Building a Binder for an Asp23/Gls24 Family Protein: A Mutation Walkthrough

The target is an Asp23/Gls24 family envelope stress response protein from the Terrabacteria group.

Target sequence: MGEEILLEGLGVAPSVLETIATLAAEGVEGVAAVSSRPVAGLVGKQSSRGVSVEVGDGGALSVAVHVTVLYGKPLRQVAEDVKAAIADAMRAQTGHEVGAVDVFIDGIVFPEQ

The binder is a 72-residue miniprotein, and the starting design is the first current lead.

Starting design: GSRFEVNISDKDFKKLAKELKKEGIKLKIVGDNIEIEDKNGKKYTAPKDAENTIESILDAILFFDPDFIEIQ

Predicted structure:
């Protein structure tokens, strides 16, 4: 276990927030996994290539999450469910509101032939 | 607010096109555009690099009203 630098204003290690978001996203029907690939065009913490969490003005969280999804599931619905699951988990486990969730679908798991 | 983006590889795009063909939907890249032919033979064209083009195609074809394909 390495020591984690606390996010300014939260008193919570960044890895804890990233774990909360990852588990929430992976619990959504239609999500195969949170990706560990590099985040294209996203600036911030690069140690957790599939999830980043930032604190905005007023303490609201901004989350970016990269997922691989199952083919055949409504992609917009999956993304909305991920947003809701992350927001709910952050409120329940940290007490912080989520102001934004950006969902990136970086891959699709296709049916075996 | 929040945004939603689809960033799939060329390999995944080819697999997607193959699966859509099983549903009677043709999807191909022509130059800088994506061409789509739905189950009824109706054709649509969208810029390949337009924001959310792949997302709009997937939502419209698989699970939503084809009218979403008009979004550029």

Every structure and every binding effect described here is computed, not measured, and whether any of these designs really binds is unknown.

In the starting model, the binder's first strand lies along a target strand. Binder residues Arg3, Glu5 and Asn7 make backbone hydrogen bonds there with the target's Asp102, Val103 and Ile105. Arg3 also forms a salt bridge with the target's Asp102, while Phe4 sits among the target's Leu75, Arg76, Ala79 and Ile105. The binder's helix 1 runs past the target's Tyr71, Phe110 and Pro111, using Asp12, Lys15, Leu16 and Glu19. Its helix 2 covers the target's Leu75 with Leu58, holds Arg76 through Glu55 and Asp59, and sets Phe63 against Gly72, Lys73 and Pro74. Each step below changes the current lead, and a variant replaces it only when predicted to do better.

Step 1. The mutations are leucine 16 to phenylalanine, glutamate 19 to aspartate and phenylalanine 63 to histidine. In helix 1, Leu16 lies against the target's Tyr71 and Phe110, and Glu19 against Tyr71 and Pro111. In helix 2, Phe63 covers the target's Gly72, Lys73 and Pro74. Predicted binding change for the trio: a decrease. The model finds no reliable placement for the new side chains. A likely reason is poorer fit, since phenylalanine is bulkier than leucine, aspartate shorter than glutamate, and histidine more polar than phenylalanine. The three are not separated, and the starting design remains the lead.

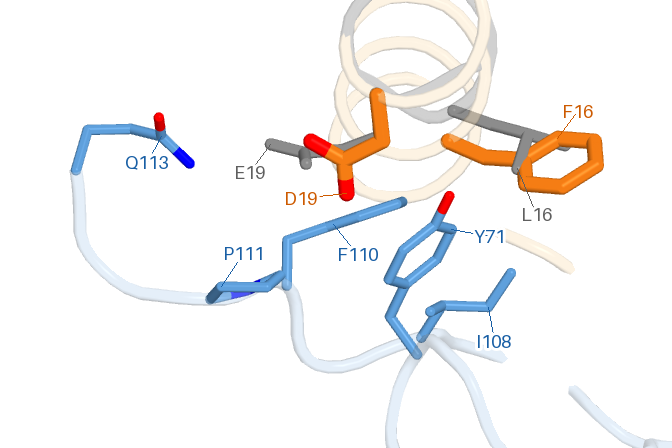
Leucine 16 to phenylalanine and glutamate 19 to aspartate, laid onto the earlier design's pose, with old side chains gray, new ones orange and the target's Tyr71, Phe110 and Pro111 among the residues in blue. Throughout, dashed lines are the polar contacts of just the one model drawn; the text goes by what most predictions agree on, which may be fewer bonds.

Step 2. Here glutamate 19 to glutamine is tested alone. Glu19 rests on the target's Tyr71 and Pro111. The interaction made by the Gln19 variant is predicted to keep the strength of the current lead. Gln19 still covers Tyr71 and Pro111 and adds the target's Phe110, and the binder's Glu23 gains a hydrogen bond to Tyr71. Against that, the binder's Glu55 loses its salt bridge with the target's Arg76. Glutamine is nearly the same size as glutamate, which probably explains why the packing survives without the charge. The lead is unchanged.

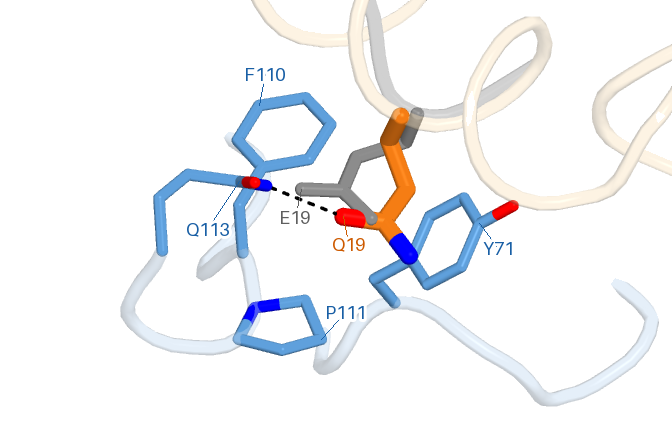
Glutamate 19 to glutamine, beside the target's Tyr71, Phe110 and Pro111.

Step 3. Three mutations arrive together: arginine 3 to glutamate, asparagine 7 to aspartate and leucine 62 to glutamine. Arg3 holds the target's Asp102 by salt bridge and backbone, and also touches Phe104. Asn7 pairs with the target's Ile105 through its backbone alone, and Leu62 only grazes the target's Tyr71. If we introduce all three, what we expect to see is looser binding. None of the new residues has a dependable pose. Charge is the likeliest culprit, because glutamate 3 would set a negative group near the negative Asp102, though the trio hides each share. The lead stays put.

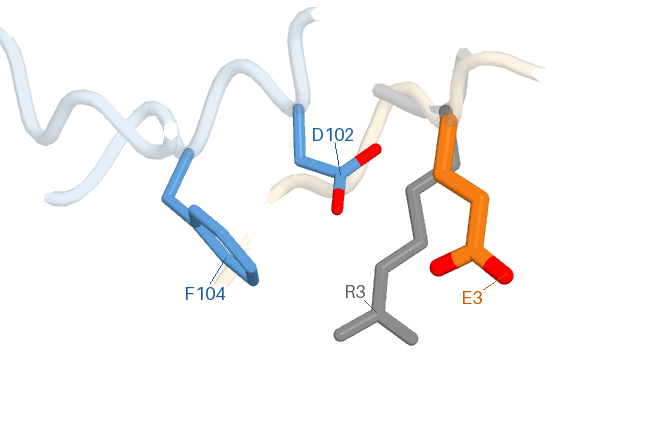
Arginine 3 to glutamate, with the target's Asp102 and Phe104.

Step 4. The pair is aspartate 12 to isoleucine and glutamate 19 to aspartate, both in helix 1. Asp12 lies against the target's Phe110, and Glu19 against Tyr71 and Pro111. The binder is altered by both mutations, and its grip on the target is predicted to be loosened. The model is again unsure where the new side chains go. Aspartate 19 may be too short to cover what glutamate covers; it also featured in step 1, but in neither case alone. The lead does not change.

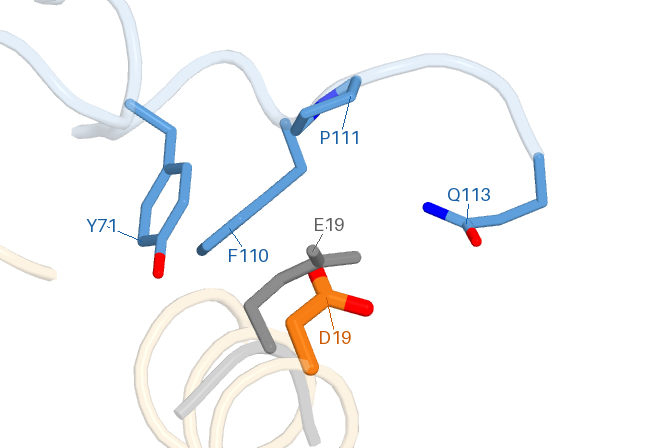
Glutamate 19 to aspartate, laid onto the earlier design's pose, near the target's Tyr71, Phe110 and Pro111.

Step 5. The mutations are phenylalanine 4 to glutamine, in the first strand, and leucine 58 to phenylalanine, in helix 2. Phe4 is buried among the target's Leu75, Arg76, Ala79 and Ile105, and Leu58 shares Leu75 with it. Within the binder, this double change is predicted to decrease its affinity for the target. Neither new residue can be placed with confidence. Glutamine is polar and probably suits this mostly greasy patch poorly, but the larger residue at 58 could also contribute. The lead is kept.

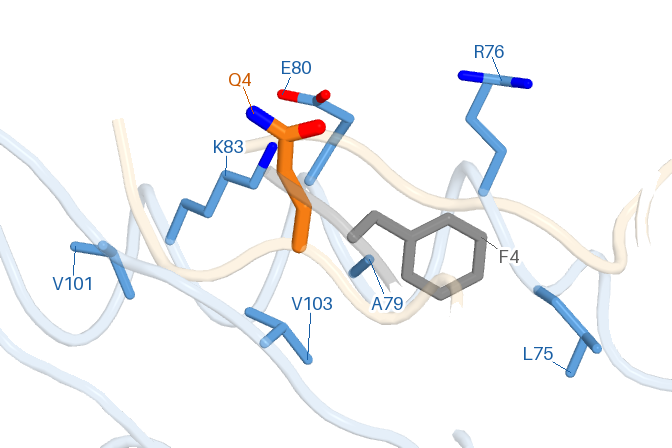
Phenylalanine 4 to glutamine, laid onto the earlier design's pose, with the target's Leu75, Arg76 and Ala79 among the residues drawn.

Step 6. Now phenylalanine 13 becomes leucine and leucine 58 becomes glycine. Phe13, in helix 1, has no steady contact with the target, whereas Leu58 covers the target's Leu75. Predicted binding change for the two mutations together: none to speak of. Gly58 has no side chain to reach Leu75, and that contact disappears. The binder's Phe63 also lets go of the target's Pro74, while Asn7 gains a hydrogen bond to the target's Asp106. The packing by Leu58 may therefore matter little, unless leucine 13 compensates. The lead is still the starting design.

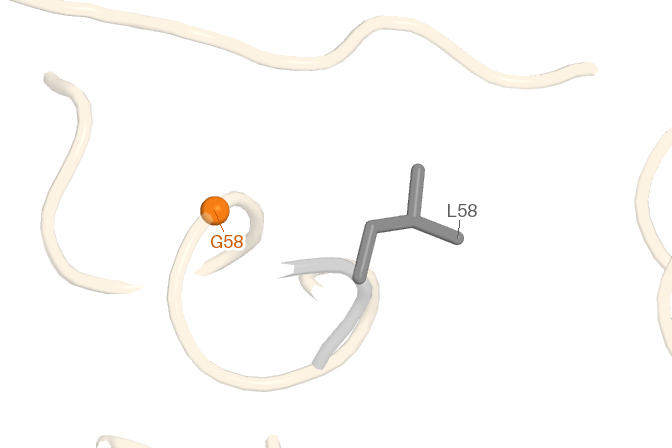
Leucine 58 to glycine, with the old binder laid onto the new pose and no target residue close enough to be drawn.

Step 7. The mutations are glycine 1 to serine, asparagine 7 to lysine and lysine 15 to arginine. Gly1 brushes the target's Ala100 and Asp102, Asn7 pairs by backbone with Ile105, and Lys15 lies on Phe110. The interaction made by this triple variant is predicted to gain strength over the current lead. Arg15 stays on Phe110 and adds a side-chain hydrogen bond to the backbone of the target's Pro111. Lys7 keeps the backbone pairing, and Ser1 still only brushes the target. Arginine's extra hydrogen-bonding capacity is a plausible cause, although the trio is not taken apart. All three mutations carry forward.

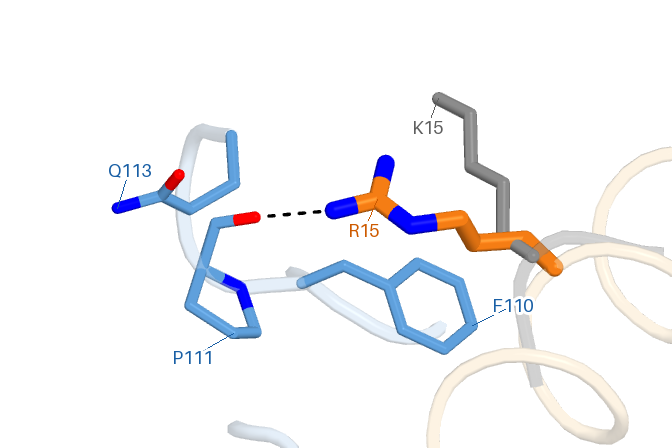
Lysine 15 to arginine, near the target's Phe110 and Pro111.

Step 8. Three helix mutations follow: glutamate 19 to glutamine, serine 56 to aspartate and leucine 62 to lysine. In the current lead, Glu19 touches the target's Tyr71 and Phe110, Ser56 touches nothing steadily, and Leu62 rests on Pro74. If we introduce the three, what we expect to see is steady binding. Gln19 keeps Tyr71 but trades Phe110 for Pro111. Asp56 and Lys62 have no lasting target contact. The binder's Glu23 gains a hydrogen bond to Tyr71, while Arg15 loses its bond to the Pro111 backbone, so gains and losses may offset each other. The step 7 design stays in the lead.

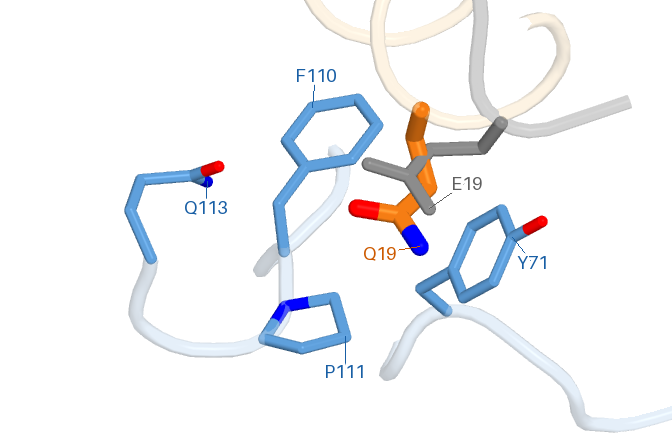
Glutamate 19 to glutamine in the newer background, near the target's Tyr71, Phe110 and Pro111.

Step 9. Arginine 15 to serine is combined with leucine 20 to isoleucine. Arg15 covers the target's Phe110 and bonds to the backbone of Pro111; Leu20 only skims Tyr71. The binder is altered by the two mutations, and its grip on the target is predicted to be loosened. Neither replacement has a trustworthy pose. Serine is much shorter than arginine and probably cannot reach the same partners, while isoleucine is a close match for leucine in size and polarity. The lead is unchanged.

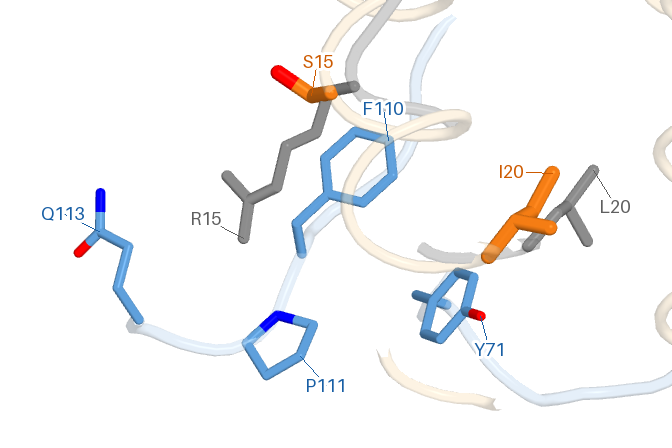
Arginine 15 to serine and leucine 20 to isoleucine, with the target's Tyr71, Phe110 and Pro111.

Step 10. The mutations are serine 2 to asparagine, isoleucine 8 to leucine and lysine 28 to glutamate. Ser2 sits on the target's Lys83 and bonds to the backbone of Val101. Ile8 covers the target's Asp106 and Ile108, and Lys28 faces no target residue steadily. Within the binder, this triple change is not predicted to alter its affinity for the target. Asn2 keeps both contacts and adds a backbone hydrogen bond to Lys83, Leu8 also reaches Gly107, and Glu28 remains without a partner. Isoleucine and leucine are similarly greasy, which fits a quiet result at position 8. The lead stays as it is.

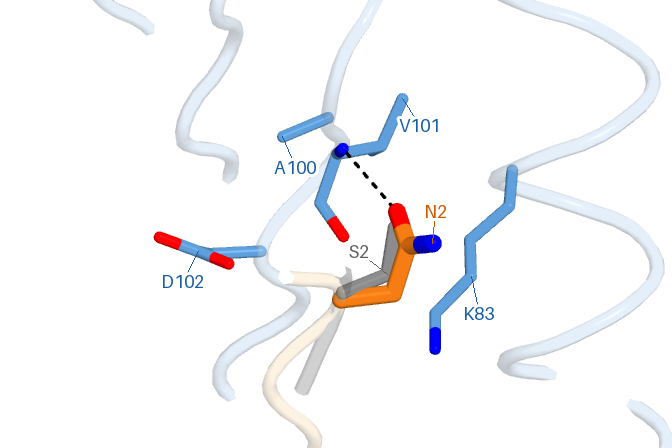
Serine 2 to asparagine, near the target's Lys83 and Val101.

Step 11. Two neighbors in helix 2 change: glutamate 55 to methionine and serine 56 to aspartate. Glu55 forms a salt bridge with the target's Arg76, and Ser56 has no steady contact. Predicted binding change for the pair: an increase. Met55 now lies on the target's Leu75, and Asp56 takes over the salt bridge with Arg76. The binder's Asp59 gives up its own salt bridge there and settles on Pro74. The likely benefit is a greasy residue facing Leu75 while a negative charge still meets Arg76. Both mutations join the lead.

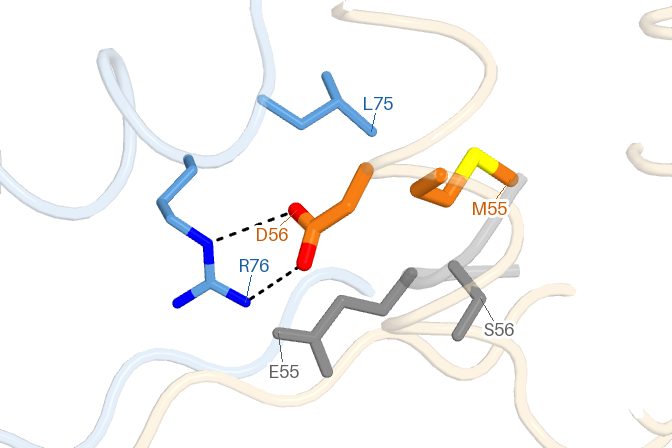
Glutamate 55 to methionine and serine 56 to aspartate, with the target's Leu75 and Arg76.

Step 12. Leucine 16 to aspartate is paired with phenylalanine 63 to valine. Leu16 covers the target's Tyr71 and Phe110, and Phe63 covers Gly72, Lys73 and Pro74. The interaction made by this double variant is predicted to lose a great deal of strength against the current lead. The model cannot settle either new side chain. Aspartate brings a charge to a largely aromatic patch, and valine offers less surface than phenylalanine; both probably hurt, in unknown proportion. The lead holds.

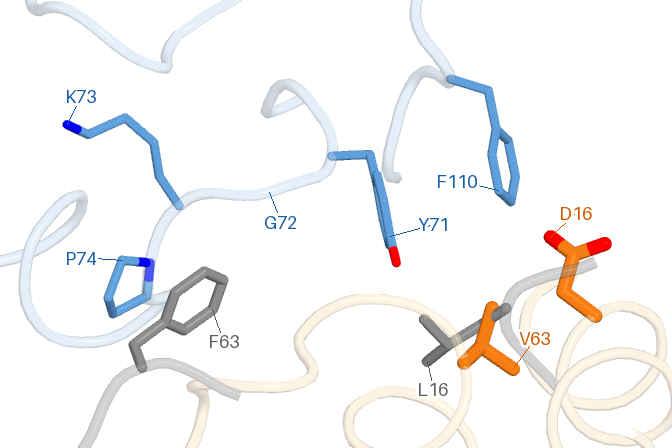
Leucine 16 to aspartate and phenylalanine 63 to valine, with the target's Tyr71, Lys73, Pro74 and Phe110 among the residues drawn.

Step 13. Three helix 1 positions change at once: arginine 15 to asparagine, leucine 16 to valine and glutamate 19 to valine. Arg15 covers the target's Phe110 and bonds to the Pro111 backbone, while Leu16 and Glu19 both lie on Tyr71 and Phe110. If we introduce all three, what we expect to see is far looser binding. No new residue has a convincing pose. Every replacement is shorter than the original, so the helix probably covers this patch less well. The lead remains the step 11 design.

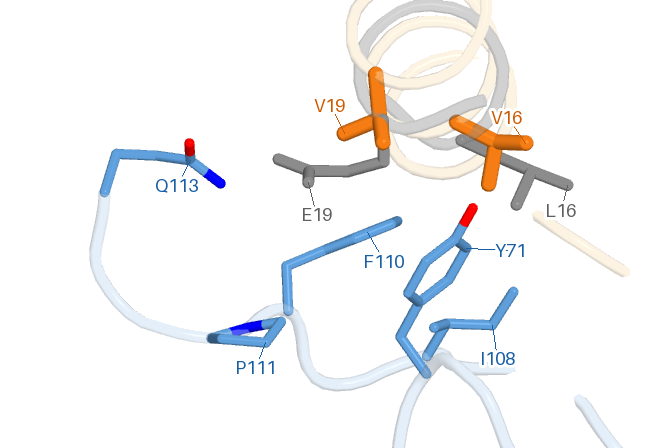
Leucine 16 to valine and glutamate 19 to valine, with the target's Tyr71, Phe110 and Pro111 among the residues drawn.

Step 14. A single mutation, phenylalanine 68 to tryptophan, falls in a loop near the end of the chain. Phe68 has no steady contact with the target. The binder is altered by this one mutation, and its grip on the target is predicted to be tightened. Trp68 does not touch the target steadily either, so the contacts do not explain the gain. Tryptophan 68 carries forward.

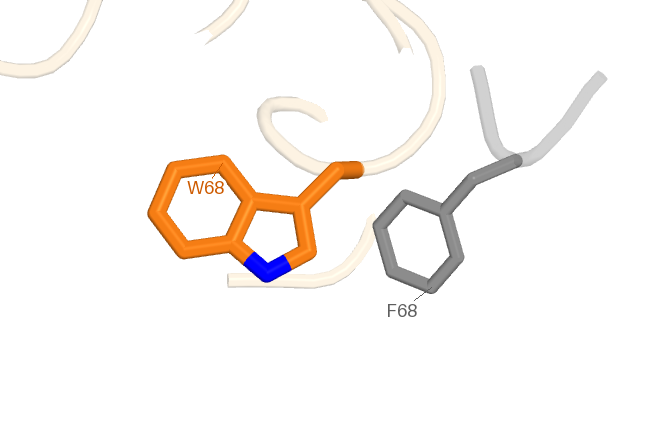
Phenylalanine 68 to tryptophan, with the old binder laid onto the new pose and no target residue close enough to be drawn.

Step 15. Glutamate 19 to glutamine returns with leucine 62 to lysine. Glu19 now covers the target's Tyr71, Phe110 and Pro111, and Leu62 has no steady contact. Within the binder, this double change is predicted to decrease its affinity for the target by a wide margin. Yet Lys62 gains a hydrogen bond to Tyr71, as does the binder's Glu23. On the other side, Gln19 drops Phe110, Arg15 loses its bond to the Pro111 backbone, and the binder's Phe64 leaves Pro74. Those losses point the right way but hardly account for so large a drop. The lead is retained.

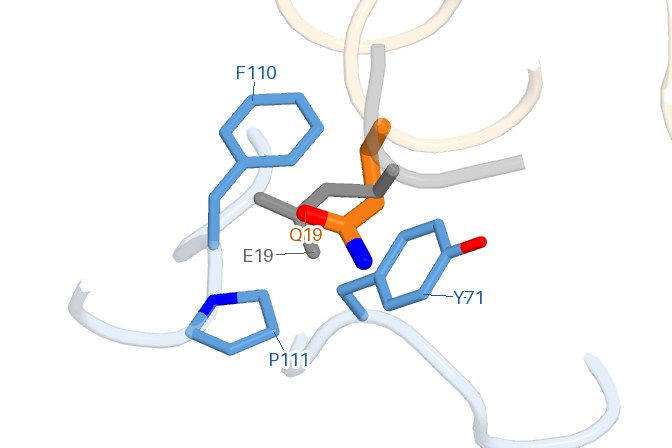
Glutamate 19 to glutamine, with the target's Tyr71, Phe110 and Pro111.

Step 16. Leucine 62 to lysine appears again, now with glutamate 51 to histidine and with Glu19 left alone. Neither Glu51 nor Leu62 has a steady target contact. Predicted binding change for this pair: an increase. Lys62 forms a hydrogen bond to the target's Tyr71, and so does the binder's Glu23, while His51 stays clear of the target. Arg3 loses its salt bridge with the target's Asp102, and Val6 loses its packing on Ile105. Lysine's polar end, which leucine lacks, may help at Tyr71, but histidine 51 could share the credit. Both mutations enter the lead.

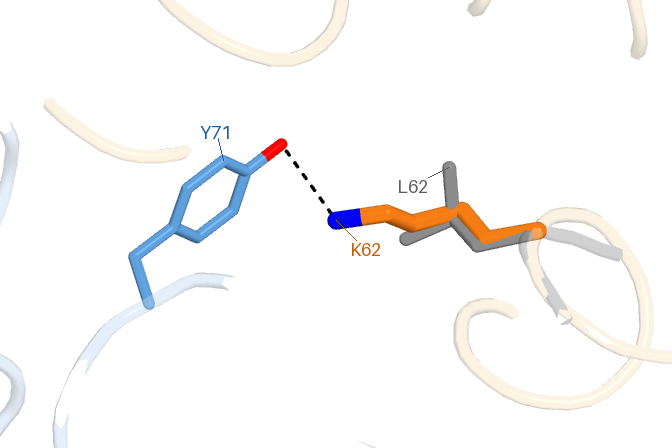
Leucine 62 to lysine, near the target's Tyr71.

Step 17. The mutations are lysine 7 to histidine and glutamate 23 to aspartate. Lys7 pairs with the target's Ile105 through its backbone, and Glu23 has a hydrogen bond to Tyr71. The interaction made by this double variant is predicted to keep the strength of the current lead. His7 preserves the backbone pairing, Asp23 merely grazes Tyr71, and the binder's Val6 regains Ile105. Aspartate is shorter than glutamate, which probably costs the hydrogen bond, but that loss does not show in the outcome. The lead stays the same.

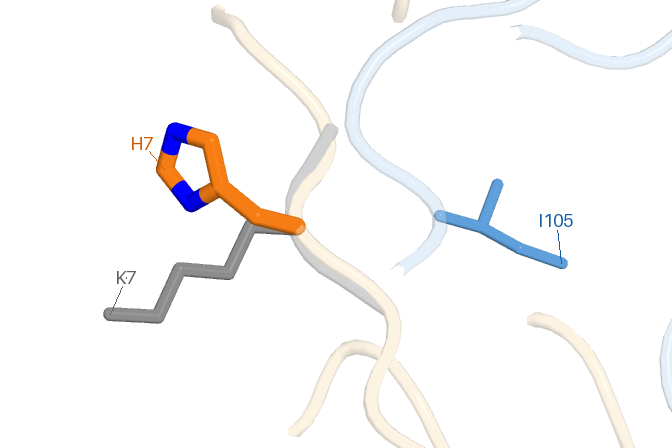
Lysine 7 to histidine, beside the target's Ile105.

Step 18. Isoleucine 34 to valine, in strand 3, comes with asparagine 52 to threonine, in helix 2. Ile34 has no steady target contact, and Asn52 just skims the target's Arg76. If we introduce the two, what we expect to see is tighter binding. Val34 still has no partner, and Thr52 skims Arg76 as before. The binder's Val6 moves from the target's Leu75 to Ile105, but step 17 regained that Ile105 contact without a predicted gain, so the cause stays open. Both mutations are kept.

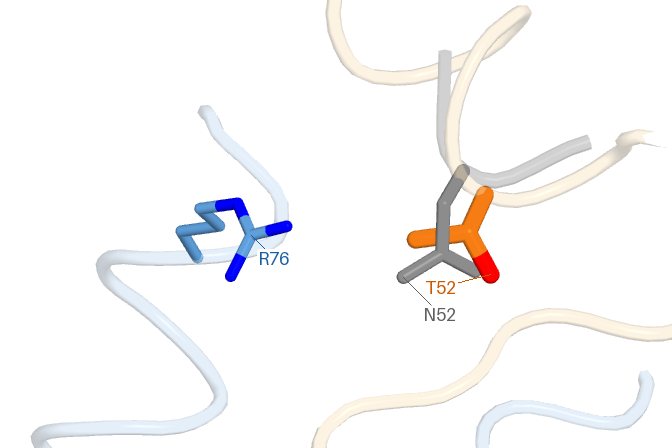
Asparagine 52 to threonine, near the target's Arg76.

The step 18 design is the overall best, and it is predicted to bind far more strongly than the starting design. It combines the mutations kept from steps 7, 11, 14, 16 and 18.

Final design: SSRFEVKISDKDFKRLAKELKKEGIKLKIVGDNVEIEDKNGKKYTAPKDAHTTIMDILDAIKFFDPDWIEIQ

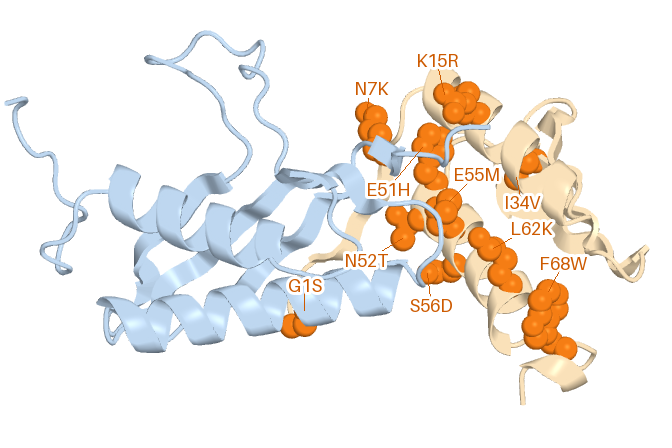
The whole final complex, with the target pale blue, the binder pale orange and the side chains that differ from the start shown as orange spheres.

What this target wants from a binder

The predictions favor a first strand that pairs by backbone with the target's Asp102, Val103 and Ile105. Position 7 contributes through its backbone, so lysine and histidine both serve there. Position 3 looks better with arginine than with a negative residue near Asp102, and position 4 favors a large greasy side chain such as phenylalanine; both lessons come from combined mutations.

In helix 1, keep leucine at 16, facing the target's Tyr71 and Phe110: phenylalanine, aspartate and valine all appear only in weakened variants, though never alone. Arginine suits 15, where it can reach Phe110 and the Pro111 backbone, and the shorter serine and asparagine appear only in weaker combinations. Glutamate is the safest choice at 19. Glutamine is neutral by itself in the starting design but part of a large predicted loss later, and aspartate and valine occur only in losing combinations.

In helix 2, the predictions favor a greasy residue at 55 for the target's Leu75, together with a negative one at 56 for Arg76. Phenylalanine at 63 covers Gly72, Lys73 and Pro74, and neither histidine nor valine seems an adequate substitute. Lysine at 62 can reach Tyr71, but its predicted value depends on what accompanies it.

Above all, avoid short side chains where reach is needed and polar ones in the greasy patches. Leave room, too, for gains away from the interface, such as tryptophan 68, which the contacts cannot explain.